A phenylalanine hangs from the very tip of our target, a phosphoribosylglycinamide formyltransferase from Sphingomonadales (the sequence may cover just one domain). It follows a largely hydrophobic helix, which joins neighboring loops and strands to form the binding site.

The target sequence: MLAQTPVAIVPGDTAESLARRVQFAEHQLYPATLAAFVTRERSPDYLRGRVRELAMALPEADEVVSHGMPCFGIVKGKKFAYFTEDHHGDGKIALLVKISGADEQAALIEMDADRYYRPAYFGDGWVGIRLDLGDTDWDAIGEWLRKSWLAVAPKKLAGLMAVAEDF

The starting binder, a 63-residue miniprotein: MKKIKAKGEVAEIDGDKYIIIAAPKEEYEELKELIEELDGEIKRARINLLPNGVAVVTILLKR

A model of the two together, with the target as the first chain:
């Protein structure tokens, strides 16, 4: 029988704190209870918040929400990232970022087609990175966001960012 | 006031004048004081802390 008692997922939970709460509900150590613990990494609200936090940490980043899709840009509205849910019916939760072009897009997809894909309507200069696989490497996501930001940033700001990273 | 370790530039971005500064977060309080001294000359300031402990400060100047 699947567990019928929900385990609360609290903002600020670490893997350790959530694991303790699961263990305390010992009669609920069914696969469903354990599955609820691990599905936080697939929750749209959690994933959106992690992307927003990382994107908004970049200099001059602003968020515009259009049709429920967070879009992250720098002054004058140049976008460097999109958070998407079920984009044109694709059933994915993903981060869209700028890349160098078609060769990089193809290489990423060939390397890991479960994670990287070509997003609808965005062309060869973008790649979709799935966030709904349950194992997102958030340091890697931060790096993708930073690289995409650098691709659209004004030259003086990008130059200062490069200096700041080498301090 | 002590000398701060920082790198800065004056930039024009889309017709607006900016002062942009990178400095270790340890200089943060001195940077805040400097921004407060410029208050009559600035439209806004933002501080973004990078994971490596460096702050990037962007100051949009009044025209």

All structures and binding effects here are computed, and none has been tested at the bench.

The binder lays its four-stranded sheet across the target's last helix, from K156 toward that terminal F167, and also reaches the target's stretch around P59 and E60. Each step makes substitutions in the incumbent, the best binder so far, and is judged against it.

Problem: Would ordering A22S, in the second strand, get me a better binder?

Solution: No, it is predicted to be worse. A22 rests against the target's L160 and A164, and with serine the model finds no convincing way to dock. A hydroxyl is probably unwelcome on this greasy patch. The starting design stays.

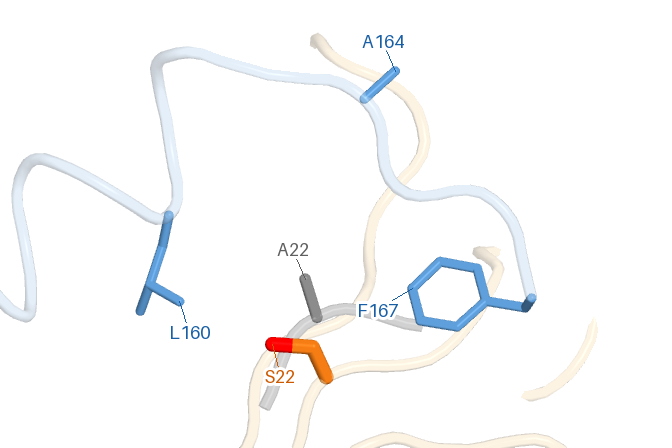
A22S beside target L160, A164 and F167, with the old side chain in gray, the new one in orange and target residues in blue. Each close-up shows one of several predicted models, with close polar atoms joined by dashes; the text follows the consensus of the predictions, so the two can differ.

Problem: What's the verdict on K32E, in the first helix, together with V54A, in the fourth strand?

Solution: Favorable, with much stronger predicted binding. Position 32 has no lasting contact with the target either way, while A54 touches the target's A164 and F167 just as valine did. Binder E9, A22 and L50 gain contact with target L160, V163 and E165, respectively. A smaller side chain may let the sheet settle closer, but neither substitution can be credited alone. Both enter the incumbent.

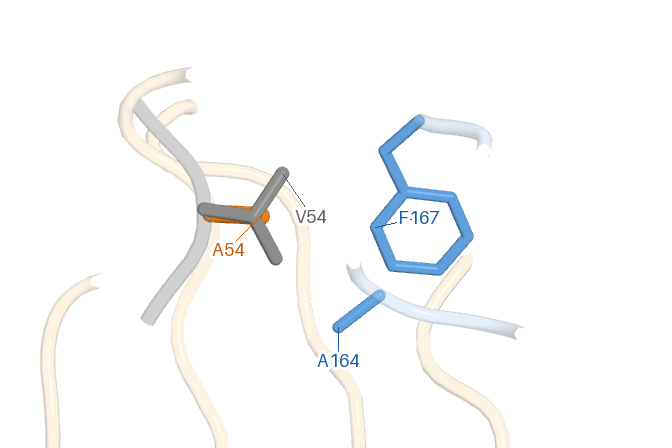
V54A with target A164 and F167.

Problem: Does L34K, in the first helix, improve binding, or is it a liability?

Solution: It improves predicted binding and is carried forward. Neither leucine nor lysine engages the target, and binder D14 and A22 actually lose contact with target K76 and F167, respectively. The contacts don't explain this gain.

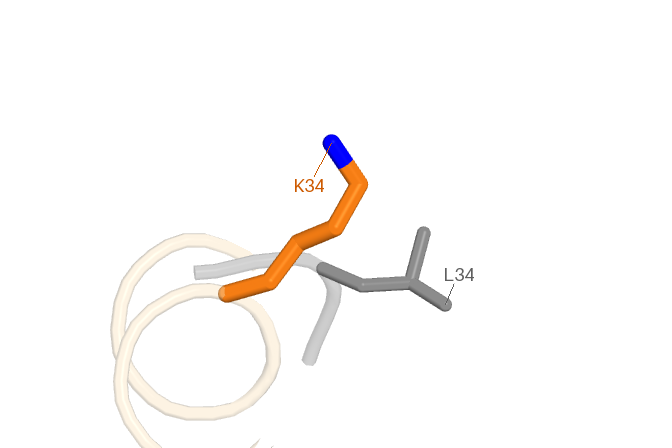
L34K, with no target residue near enough to draw.

Problem: I need a binder at least as good as the incumbent. Does the loop substitution D14N clear that bar?

Solution: Yes, and the prediction has it surpassing the incumbent. Aspartate only grazes the target's K76 and G77, whereas asparagine lies against K76 and hydrogen-bonds to the backbone of target V75. Its amide can donate a hydrogen bond, as a carboxylate cannot, which may explain the gain. Binder Y18 also picks up a hydrogen bond to target E60, and binder R46 one to the backbone of target L58. N14 is kept.

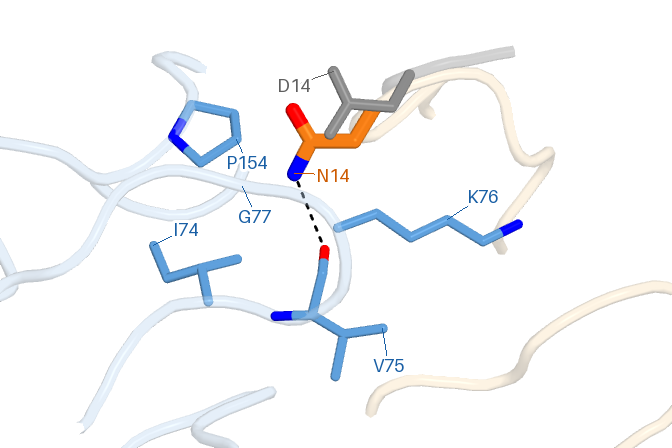
D14N among target I74, V75, K76, G77 and P154.

Problem: Does I20L, in the second strand, reduce affinity?

Solution: No, predicted affinity seems steady. Isoleucine touches the target's K156, L157 and L160, and leucine keeps all but L157. Other contacts come and go: binder I13 reaches target K156, for instance, while binder V10 loses its backbone hydrogen bond to it. Either hydrophobic shape appears to serve, and I20 stays.

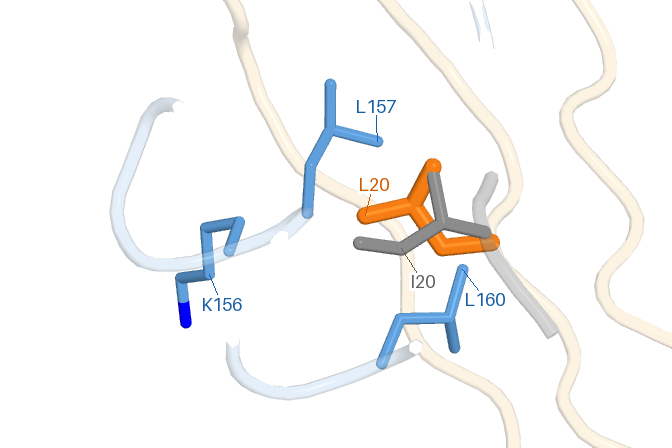
I20L against target K156, L157 and L160.

Problem: Would ordering A22D, in the second strand, give me a better binder than I have now?

Solution: No, the prediction is far worse. A22 now nestles among the target's L160, V163 and A164, and aspartate leaves no reliable docked structure. Burying a charge among these nonpolar residues is probably too costly, so alanine remains.

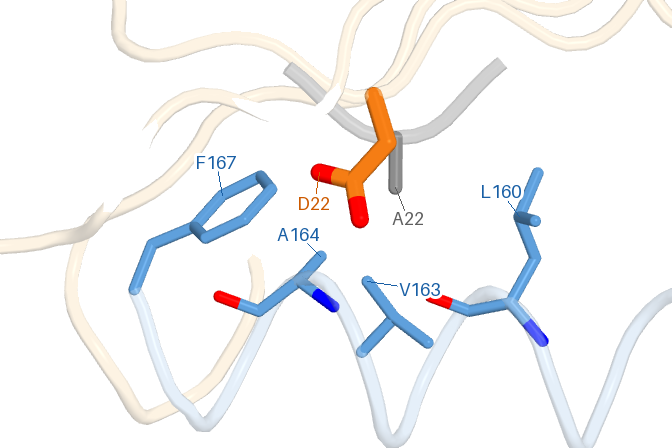
A22D, with the variant laid onto the earlier design's pose, beside target L160, V163, A164 and F167.

Problem: What's the verdict on N48Y, in the third strand?

Solution: Indifferent, with no real change in predicted binding. Asparagine hydrogen-bonds to the backbone of target A57 and touches P59. Tyrosine lies along target L58 and P59 and bonds to the E60 backbone instead. Meanwhile binder R46 loses its hydrogen bond to L58 and its packing against E60. The exchange looks even, and N48 stays.

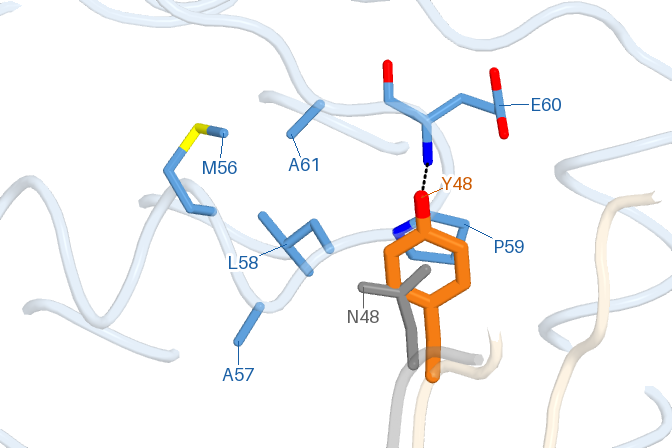
N48Y along the target stretch from M56 to A61.

Problem: Is P24N, in the loop after the second strand, an improvement or a liability?

Solution: The model calls it a liability, so proline stays. Both residues touch the target's F167, though binder I20 loses contact with target K156. Proline's rigid, nonpolar ring plausibly suits an aromatic neighbor better than a flexible, polar residue does.

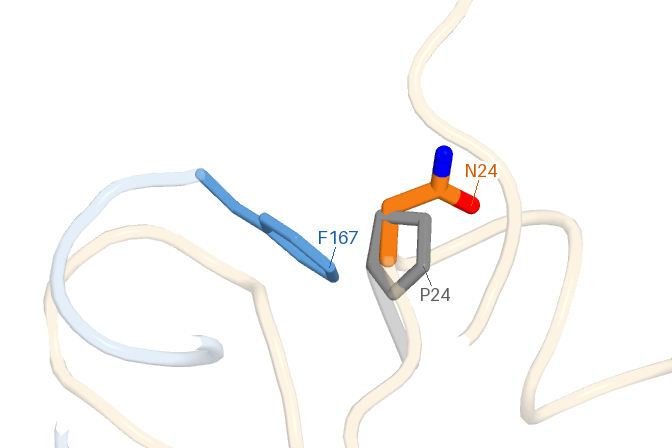
P24N next to target F167.

Problem: Does V10L, in the first strand, at least equal the incumbent?

Solution: Yes, it matches it in predicted binding. Position 10 hydrogen-bonds to the target's K156 through its own backbone, which leucine does just as valine did. With no advantage to the swap, the incumbent stands.

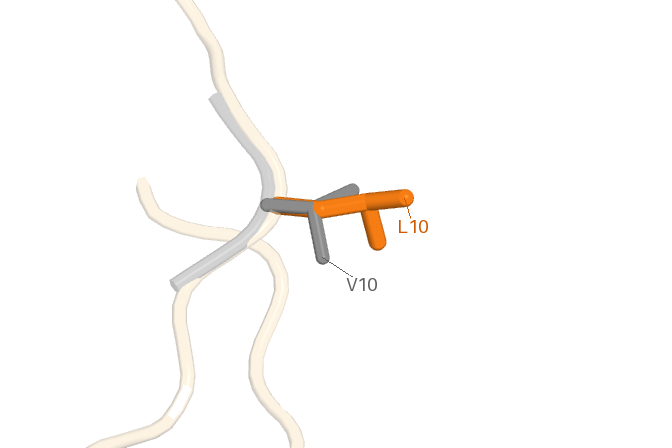
V10L, with no target residue close enough to show.

Problem: Does pairing A22V with A23V, both in the second strand, reduce affinity?

Solution: Yes, predicted affinity falls sharply, and the pair is dropped. A22 had fitted against target L160, V163 and A164, while A23 only brushed F167. The variant has no trustworthy docked arrangement. Crowding at position 22 is a reasonable suspicion, but this step cannot separate the two substitutions.

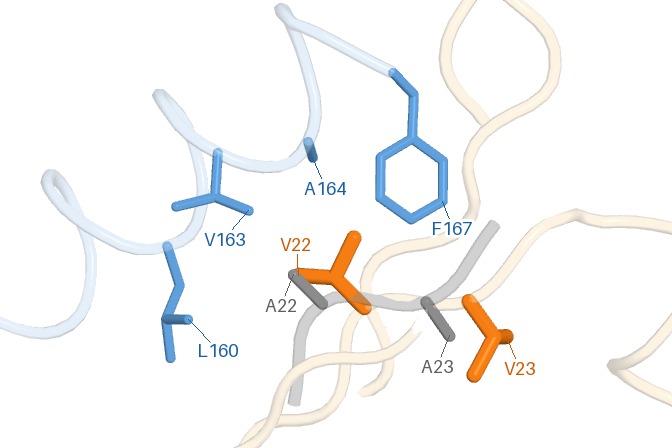
A22V and A23V facing target L160, V163, A164 and F167.

Problem: Would I get a better binder by ordering A23P, in the second strand?

Solution: No, a far worse one is predicted, and it is set aside. Proline skims the target's F167 much as alanine did, but binder R46 loses its hydrogen bonds to the backbone of target M56 and L58. Proline lacks a backbone NH and fits poorly in strands, so it may distort the sheet.

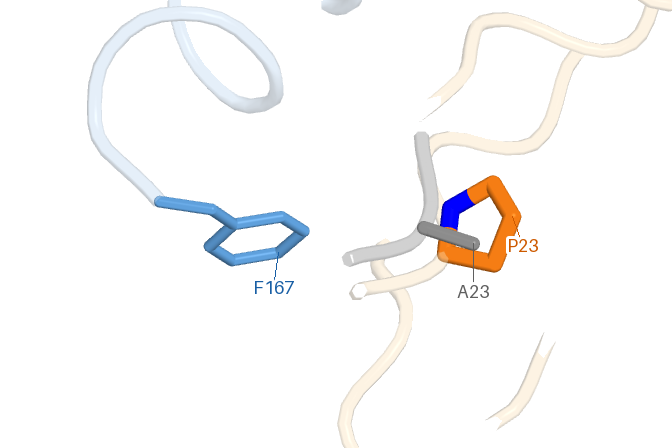
A23P near target F167.

Problem: What's the verdict on A22R, in the second strand?

Solution: Unfavorable, with much weaker predicted binding. Where alanine tucks against target L160, V163 and A164, arginine yields no credible complex. Every replacement tried here is larger than alanine, so a shortage of room could explain them all, with polarity an added burden. A22 stays.

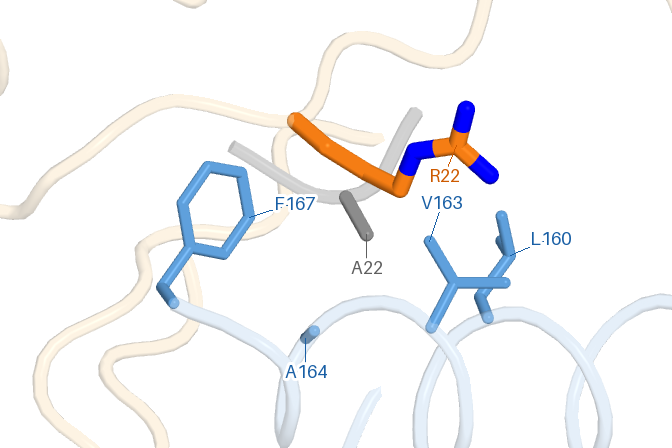
A22R with target L160, V163, A164 and F167.

Problem: Does L49R, in the third strand, help binding or hurt it?

Solution: Neither, as it is predicted to be neutral. Strand side chains alternate between faces, and while binder N48 and L50 meet the target, position 49 makes no consistent contact as leucine or arginine. The incumbent is unchanged.

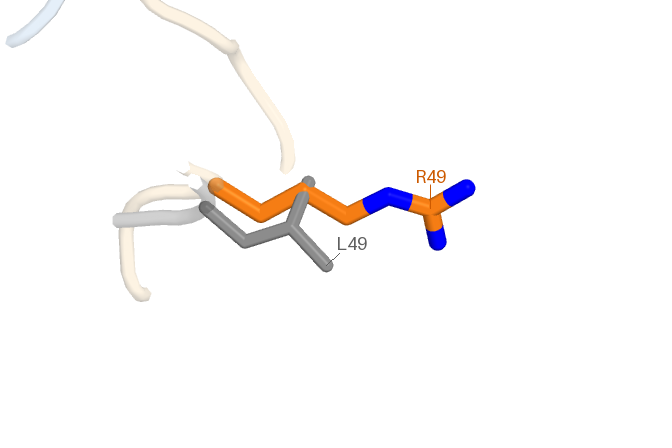
L49R, with no target residue within drawing range.

Problem: I need to keep up with the incumbent. Does V10I, in the first strand, manage that?

Solution: Yes, the two are level in the model. Valine's backbone hydrogen bond to target K156 fades to a glancing contact with isoleucine, at no evident cost. The position seems to accept any of the aliphatic residues tried, and V10 remains.

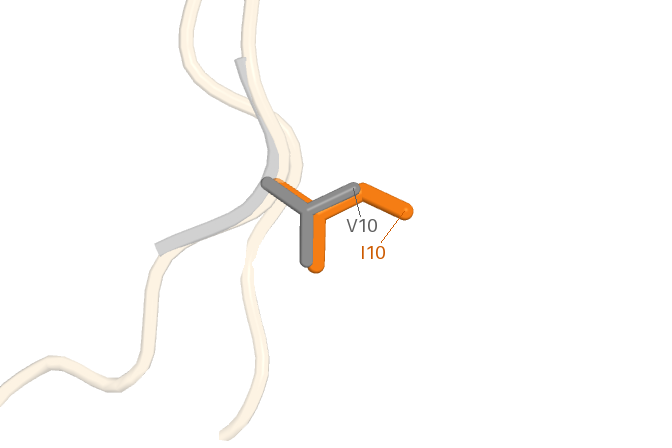
V10I, with no target residue near enough to appear.

Problem: Does Y18R, in the second strand, lower affinity?

Solution: Yes, predicted affinity decreases. Tyrosine leans on the target's E60 and hydrogen-bonds to it, while arginine keeps contact and forms a salt bridge. However, binder R46 loses its packing against E60 and its bond to the target's L58 backbone, and binder I20 slips from target K156. With binder R44 and R46 already near E60, another arginine may compete more than it contributes. Y18 stays.

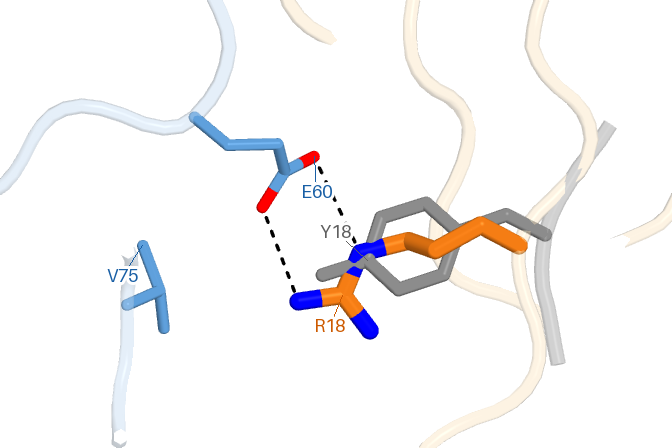
Y18R with target E60 and V75.

Problem: Would ordering A23V on its own give me a better binder?

Solution: Yes, it is predicted to be better, and it becomes the incumbent. Valine, like alanine, hardly reaches the target's F167, but neighboring binder A22 regains contact with that ring. Valine favors strands and may steady this one, the opposite of proline's likely effect. The result also points to A22V as the trouble in the earlier pair.

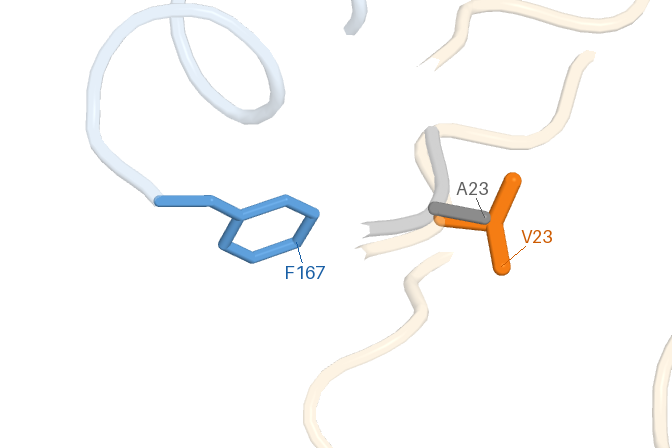
A23V near target F167.

Problem: What's the verdict on K17R, in the second strand, combined with the loop substitution P24R?

Solution: Unfavorable, with weaker predicted binding, so neither is kept. Position 17 stays clear of the target, and R24 still touches target F167. Yet binder E9 and A22 lose target L160 and V163, respectively, and V10 loses its backbone bond to target K156. Removing the proline is a plausible cause given P24N, though K17R could contribute.

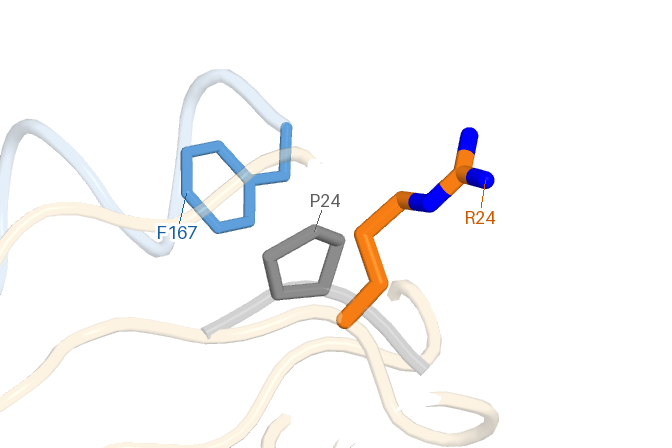
P24R beside target F167.

Problem: Are K5E, in a loop, and K7D, in the first strand, together an improvement or a liability?

Solution: They are a large liability in the prediction, and both lysines stay. K5 lies against the target's F167, and K7 against its L160 and V163, while neither acidic replacement holds any contact. Binder R46 also loosens its grip on target L58 and A61. Lysine's long hydrocarbon stem can cover nonpolar surface, and the new negative charges may be repelled by the target's acidic tail. How the two substitutions share the loss is unknown.

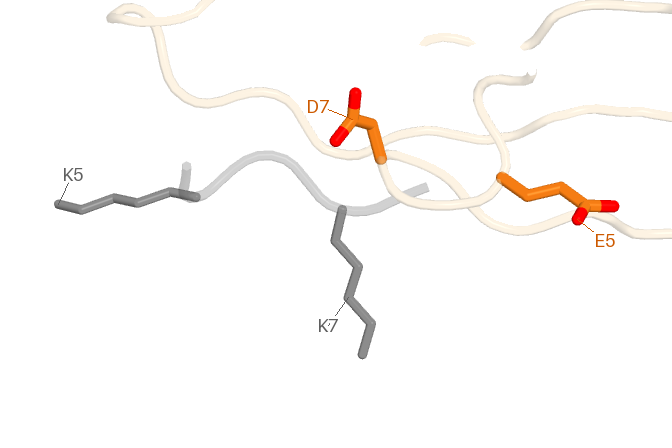
K7D and K5E, with the old binder laid onto the new pose and no target residue close enough to draw.

The best design overall carries D14N, A23V, K32E, L34K and V54A. It is predicted to bind far better than the start, with a confidently modeled interface.

The final sequence: MKKIKAKGEVAEINGDKYIIIAVPKEEYEELEEKIEELDGEIKRARINLLPNGAAVVTILLKR

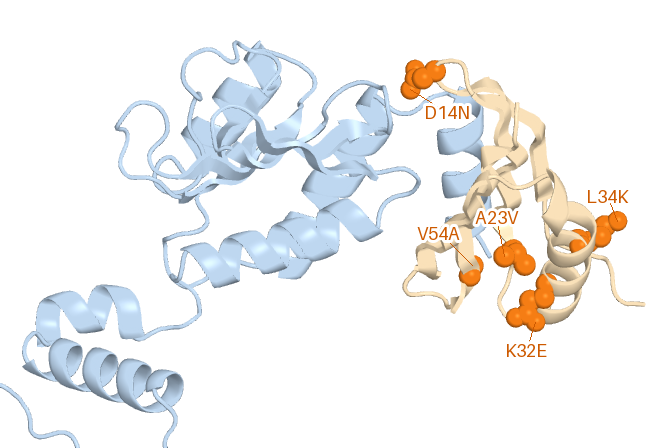
The whole final complex, with the target in pale blue, the binder in pale orange and side chains that differ from the start as orange spheres.

So what does this target want? The predictions favor a close, nonpolar fit over its L160, V163, A164 and F167. On the binder, that means alanine at 22, isoleucine or leucine at 20, proline at 24 and a strand-friendly valine at 23. The lysines at 5 and 7 are best retained, as is A54, although its benefit is never separated from that of E32. K34 is favored too, for reasons the interface doesn't reveal.

Around that patch, the models favor well-placed hydrogen bonds, with binder N14 reaching the target's V75 backbone and binder Y18 meeting target E60. Binder R44, R46 and T58 also gather at E60, and L50, N52 and V56 line the last helix, though none of these is varied. Binder positions 10, 48 and 49 tolerate the alternatives tried. The predictions argue against anything larger or more polar at 22, proline at 23, losing proline at 24, arginine at 18, and acidic residues at both 5 and 7.